# Substitutions in a minibinder against a DUF2188 domain-containing protein

Target sequence: MKIKTMGASLLSGRIFQGTLNTEKGMWVGKKEDVTEQAVKAVAEHMMIKDQKYAYETKDGKWLIISHQLVDKLPEEFIAD

Starting binder sequence: QSKHRRRGMQIAVTGRKPGDKGPPEILSTEIVPRVTPELRAIVERAAALIAYVFNLDVTVIFREVIQ

The predicted pose of the binder on its target:
């Protein structure tokens, strides 16, 4: 069975998109690194819908995905 | 000068919700020339993190393939 899918590489953390052969566990043909495109689409989606996401971890902690607009780039985003 | 088919290592990671009886989902799959100890550690740490964050039963598979 072949499906179109998108997912993060556990090796690189980059997001890839392509056609996956689910029986062999292999990409069919070339997969495409769509990391920046996917991140931009998520940002657009969250801004337009004002959407937030929460995932509960195994030990009851929570991963929250949300957005905010800020006046200045915070220091932690500046490379050393 | 002639092309040769080369052996590679598939690294496949599958996940399934606890109690789910369906087939596991393929979370990640890649083929690399060789699995070094460093590469194995990266994959297993990331798989453990994904299993923790998304509450999944995760399996990491290393399998030789011919490309």
């Amino acid at each position: 069975m072949k499906i179109k899918t998108m997912g993060a590489s556990l090796l690189s953390g980059r997001i890839f998109q392509g056609t996956l052969n689910t029986e062999k566990g292999m990409w069919v043909g070339k997969k495409e690194d769509v990391t920046e495109q996917a991140v931009k689409a998520v940002a657009e989606h969250m801004m337009i819908k004002d959407q937030k996401y929460a995932y509960e971890t195994k030990d009851g902690k929570w991963l929250i995905i949300s957005h905010q607009l800020v006046d200045k780039l915070p220091e932690e985003f500046i490379a050393d | 000068q002639s092309k040769h088919r080369r052996r590679g290592m598939q690294i496949a990671v599958t996940g399934r919700k606890p109690g789910d009886k369906g087939p596991p989902e393929i979370l990640s799959t890649e083929i690399v020339p060789r699995v070094t100890p460093e590469l194995r550690a990266i994959v297993e740490r990331a798989a453990a993190l994904i299993a923790y964050v998304f509450n999944l039963d995760v399996t990491v598979i290393f399998r030789e393939v011919i490309q």

The site on this DUF2188 domain-containing protein includes a loop bearing Leu10 and Leu11, the stretch from Leu20 to Trp27, and a patch from Tyr55 to Leu63. The 67-residue binder meets it mainly with strands and a helix. All structures and binding effects here are computed, and none has been tested experimentally. Each trial alters the incumbent, the best binder so far, and is compared with it.

## Trial 1: Y52N

Problem. The binder's helix residue Tyr52 touches and hydrogen-bonds to target Thr57 and Asp59, while its backbone bonds to that of target Lys58. What does the smaller asparagine do?

Solution. Computed binding is about the same, and the incumbent stays. Asn52 keeps the backbone link and bonds to the backbones of target Lys58 and Asp59, perhaps offsetting the lost ring.

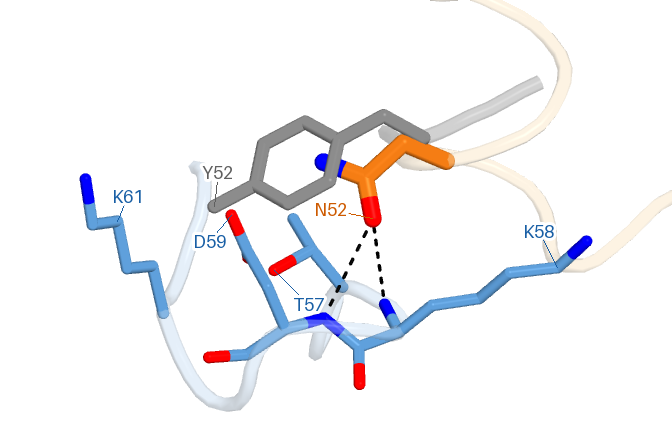
Y52N beside target Thr57, Lys58 and Asp59, with the old side chain gray, the new one orange and target residues blue. Throughout, dashed lines are the polar contacts of just the one model drawn; the description keeps to bonds found in a majority of the models.

## Trial 2: V13F, Y52K, F54I, N55Q

Problem. Besides Tyr52, these substitutions replace strand residue Val13, helix residue Phe54 and loop residue Asn55, which touch target Leu10, Tyr55 and Lys58 respectively. How does the combination fare?

Solution. It is expected to be a weaker binder and is dropped. No reliable binding arrangement emerges, and no single substitution can be blamed.

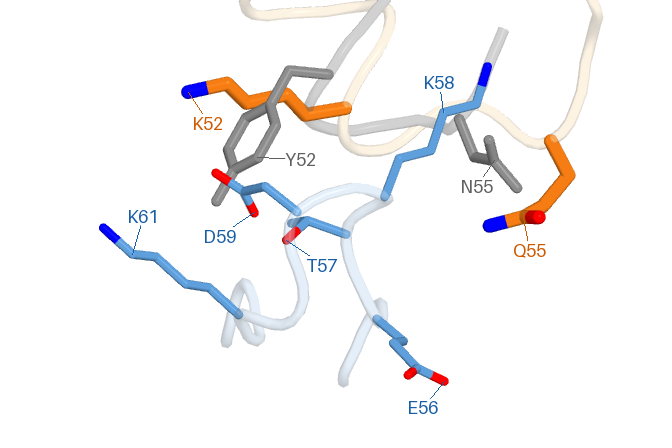
Y52K and N55Q near target Glu56 through Asp59.

## Trial 3: N55W

Problem. The binder's Asn55 rests against target Lys58. Does a bulky tryptophan matter here?

Solution. The prediction hardly moves, so Asn55 stays. Trp55 reaches target Glu56 as well as Lys58, but the extra contact apparently adds little.

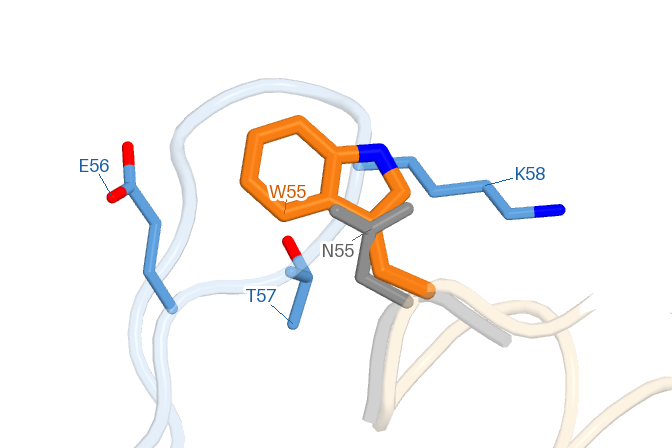
N55W beside target Glu56 and Lys58.

## Trial 4: T29V

Problem. Thr29, in the binder's second strand, lies against target Gly25 and Trp27. It hydrogen-bonds to the former's backbone, and its own backbone bonds to the latter. What happens with similarly shaped valine?

Solution. Computed binding goes down, and Thr29 stays. The complex cannot be modeled with confidence. Valine has a methyl in place of the hydroxyl, suggesting that the side-chain hydrogen bond matters.

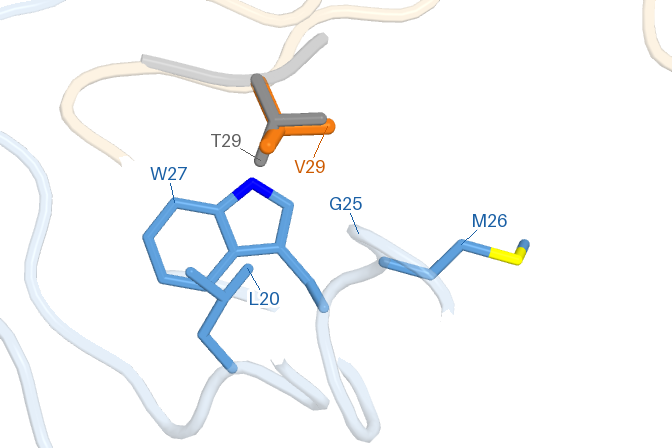
T29V beside target Gly25 and Trp27.

## Trial 5: T29D

Problem. How does aspartate serve in place of the binder's Thr29, against target Gly25 and Trp27?

Solution. The calculation disfavors it, leaving the incumbent in place. Its placement is also uncertain. Charged aspartate cannot donate a hydrogen bond, which may make it a poor partner for a backbone carbonyl.

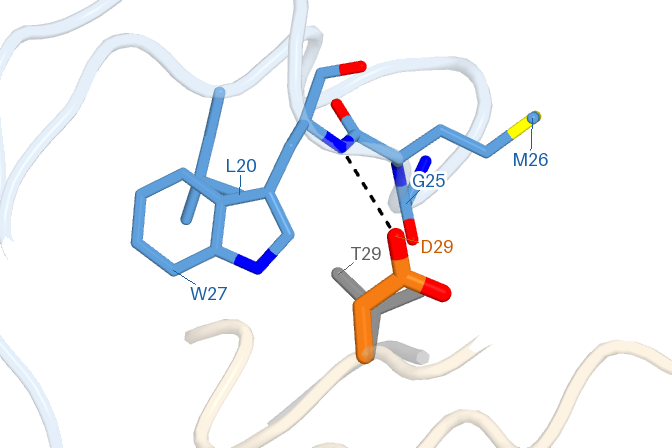
T29D near target Leu20, Gly25 and Trp27.

## Trial 6: Y52R

Problem. The binder's Tyr52 contacts target Thr57 and the acidic Asp59. What does a positive charge bring?

Solution. Predicted binding is essentially unchanged, and Tyr52 remains. Arg52 keeps the backbone bond to target Lys58 and forms a salt bridge with Asp59 but loses Thr57, plausibly an even trade.

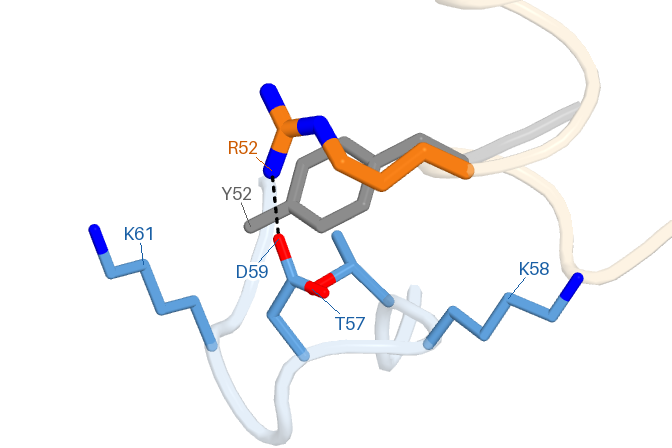
Y52R beside target Thr57 and Asp59.

## Trial 7: A46N

Problem. Ala46, on the binder's helix, touches target Leu10. How does a larger, polar side chain fit?

Solution. This is a predicted gain, and the variant becomes the incumbent. Asn46 still touches target Leu10 and now hydrogen-bonds to its backbone. The amide probably helps by satisfying a polar group on this hydrophobic loop.

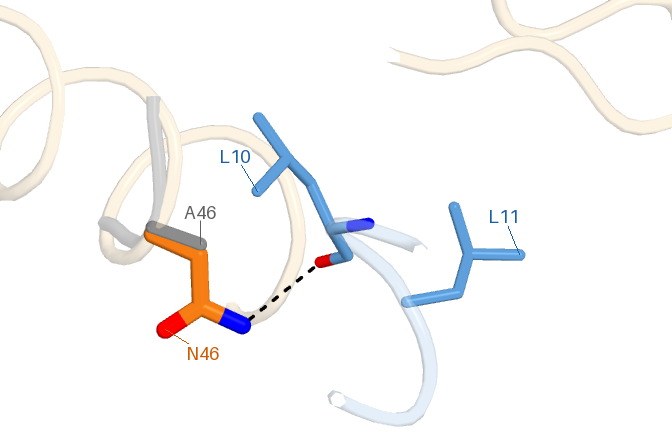
A46N beside target Leu10 and Leu11.

## Trial 8: T29Q

Problem. The binder's Thr29 bonds to the backbone of target Gly25. What follows from glutamine, a longer hydrogen-bond donor?

Solution. Computed binding falls sharply, so Thr29 stays. Gln29 bonds through its backbone to target Trp27 and Lys31 but loses threonine's packing and the Gly25 bond. The binder's Ser28 also loses its bond to target Leu10. Glutamine may be too long for this space.

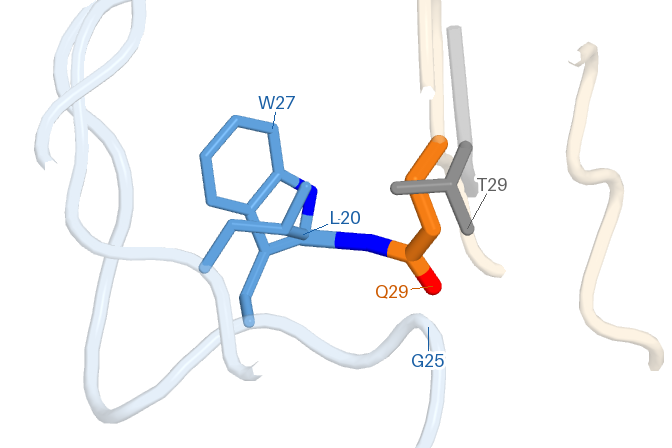
T29Q near target Leu20, Gly25 and Trp27.

## Trial 9: S28Y

Problem. Ser28, in the binder's second strand, touches target Leu10 and bonds to its backbone. What does tyrosine change?

Solution. The calculation has no clear preference, and Ser28 stays. Tyr28 lies against target Ser9 and Leu10, which may compensate for losing that bond and several neighboring contacts with target Ser9 and Leu11.

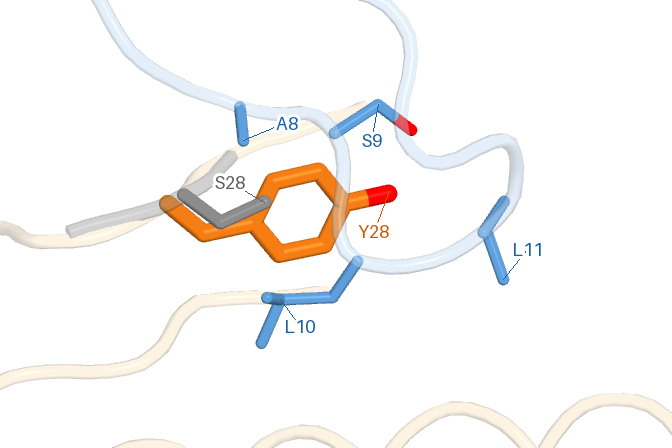
S28Y beside target Ser9 and Leu10.

## Trial 10: L39I

Problem. The binder's helix residue Leu39 sits against target Leu11. Does moving its branch point make a difference?

Solution. Computed binding goes up, and Ile39 joins the incumbent. It still meets target Leu11, while binder Ile11 loses contact with that residue and binder Glu30 loses its salt bridge to target Lys31. These contacts do not explain the gain.

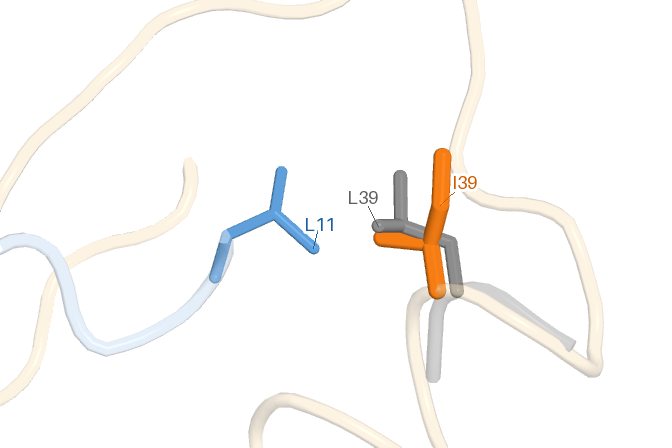
L39I beside target Leu11.

## Trial 11: R63Y

Problem. Arg63, in the binder's third strand, hydrogen-bonds to the backbone of target Lys24. How does tyrosine compare?

Solution. The result is a predicted loss, so Arg63 remains. Tyr63 keeps the bond, while binder Ile26 gains contact with target Gly25 and binder Tyr52 loses its bond to target Thr57. That loss, or the missing charge, may be responsible.

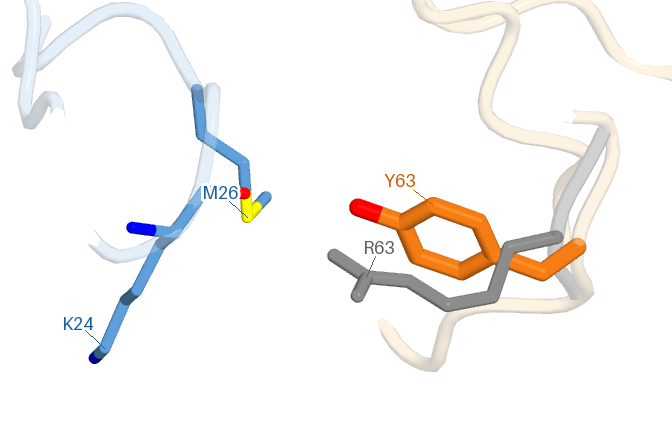
R63Y near target Lys24 and Met26.

## Trial 12: Q10V, E30D, I39V, V53F

Problem. On the binder's strands, Gln10 touches target Met26 and bonds to the backbones of target Lys24 and Gly25, while Glu30 bonds to target Ser9 and touches Leu11. On its helix, Ile39 and Val53 meet target Leu11 and Leu63. What comes of shrinking the first three and enlarging the last?

Solution. The variant is expected to be a stronger binder, and all four substitutions carry forward. Val10 gives up the hydrogen bonds, but the other contacts persist. Binder Phe54 now reaches target Leu63, and binder Asp57 forms a salt bridge with target Lys58. Fuller hydrophobic packing may help, though no substitution can be credited alone.

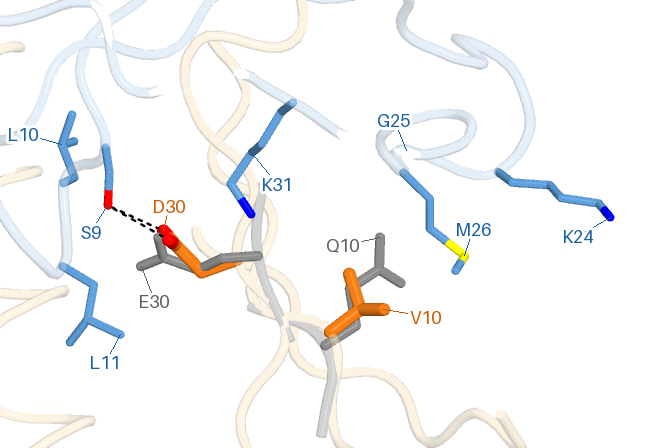
E30D and Q10V near target Ser9, Leu11 and Met26.

## Trial 13: S28A

Problem. The binder's Ser28 now touches target Ser9 and Leu10, still bonding to the latter's backbone. What if its hydroxyl goes?

Solution. A large predicted loss follows, and Ser28 is kept. Ala28 retains only the packing against target Leu10, and binder Val39 loses target Leu11, despite new contacts elsewhere. Unlike tyrosine, alanine probably lacks the bulk to compensate for the missing bond.

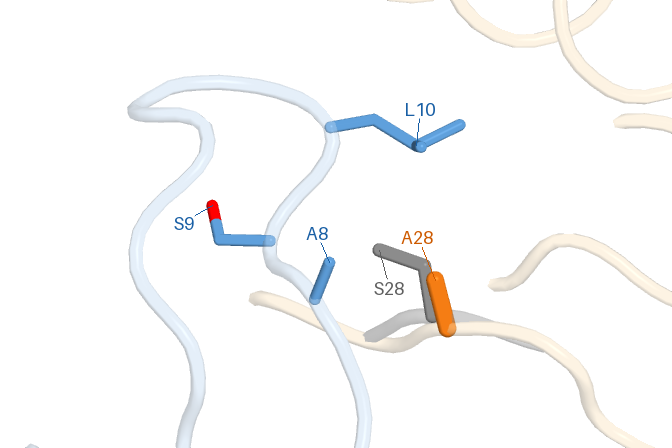
S28A beside target Ser9 and Leu10.

## Trial 14: I31V

Problem. Ile31, in the binder's second strand, grazes target Met26. What does trimming a carbon do?

Solution. Computed binding holds roughly level, and Ile31 stays. Val31 makes similarly faint contact, suggesting a peripheral position.

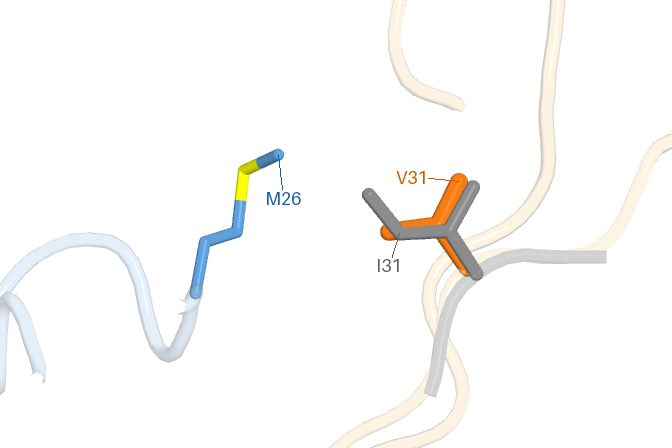
I31V near target Met26.

## Trial 15: I42F

Problem. The binder's helix residue Ile42 leans on target Leu11. How does an aromatic ring do there?

Solution. It is disfavored by the calculation and set aside. Phe42 touches the same leucine, so the contacts offer no explanation, though the ring may fit less comfortably.

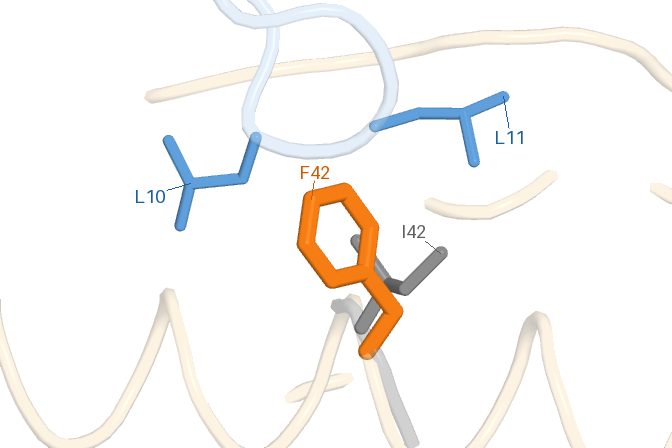
I42F beside target Leu10 and Leu11.

## Trial 16: S28Y, T29Q, F53V, R63T

Problem. In the binder, Ser28 meets target Ser9 and Leu10, Thr29 meets target Gly25 and Trp27, Phe53 meets target Leu63, and Arg63 meets target Lys24. What happens when all four change?

Solution. The variant is expected to be a far weaker binder, and the incumbent stands. Tyr28 keeps the packing without the hydrogen bond, and Gln29 loses target Trp27, bonding instead to target Thr22's backbone. Val53 only brushes the target, and Thr63 makes no lasting contact. T29Q plausibly contributes, given its earlier result alone.

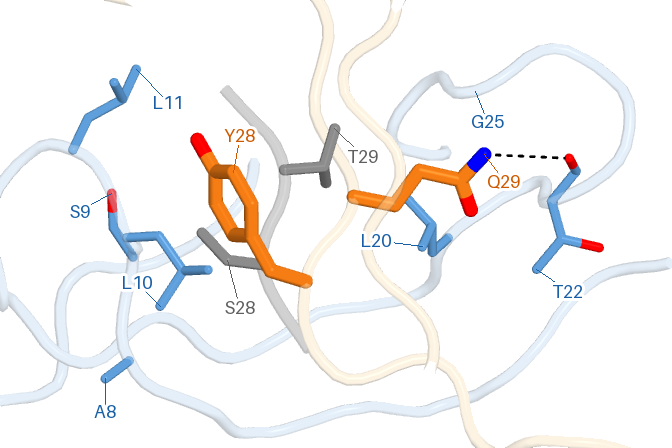
T29Q and S28Y near target Ser9, Leu10, Thr22 and Gly25.

## Trial 17: A47I, A51E, N55F, D57E

Problem. The binder's helix residues Ala47 and Ala51 skim target Leu10 and Lys58 respectively. Its Asn55 touches that lysine, and its third-strand Asp57 pairs with the charge. What do larger side chains do?

Solution. Computed binding drops steeply, and none is retained. No dependable model of the complex results, so crowding is only a guess.

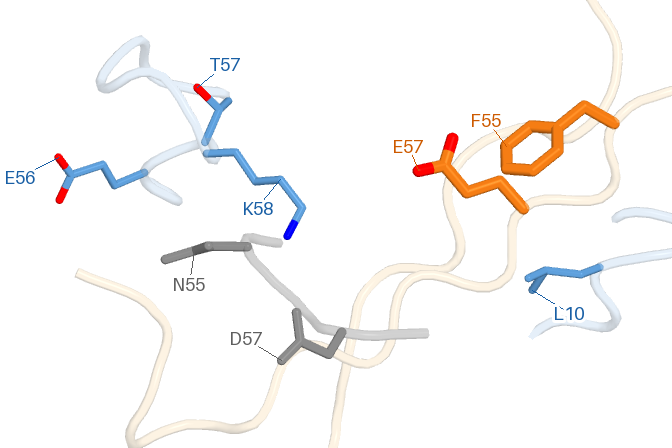
N55F and D57E, laid onto the earlier design's pose, near target Glu56, Thr57 and Lys58.

## The resulting design

The best design is the incumbent from trial 12. It carries Q10V, E30D, L39V, A46N and V53F, and is predicted to bind far more strongly than the start.

Final sequence: QSKHRRRGMVIAVTGRKPGDKGPPEILSTDIVPRVTPEVRAIVERNAALIAYFFNLDVTVIFREVIQ

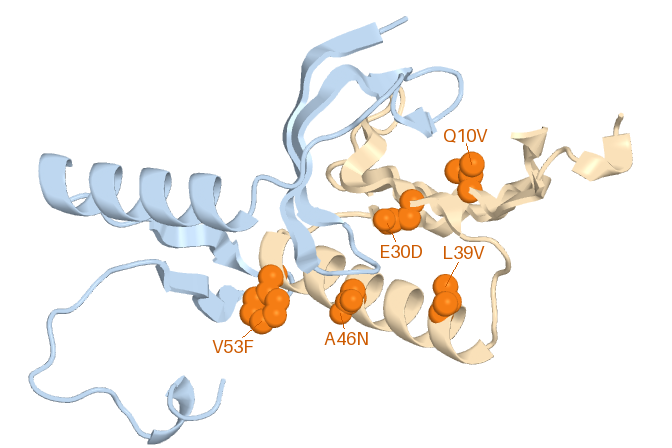
The final complex, with the target pale blue, the binder pale orange and side chains that differ from the start as orange spheres.

## What this target wants from a binder

The predictions favor small hydroxyl side chains on the binder's second strand: Thr29 against target Gly25 and Trp27, and Ser28 against target Leu10, although tyrosine is tolerated at 28. Around target Leu10 and Leu11, they favor aliphatic side chains at binder positions 39 and 42, with Asn46 bonding to the loop's backbone.

Binder Arg63 is preferred over tyrosine near target Lys24. Binder Val10, Asp30, Val39 and Phe53 are favored as a group, with Phe53 and Phe54 covering target Leu63. Binder positions 31, 52 and 55 accept the single substitutions tried without predicted benefit.

The calculations argue against valine, aspartate or glutamine at binder position 29, alanine at 28, phenylalanine at 42, and enlarging positions 47, 51, 55 and 57 together.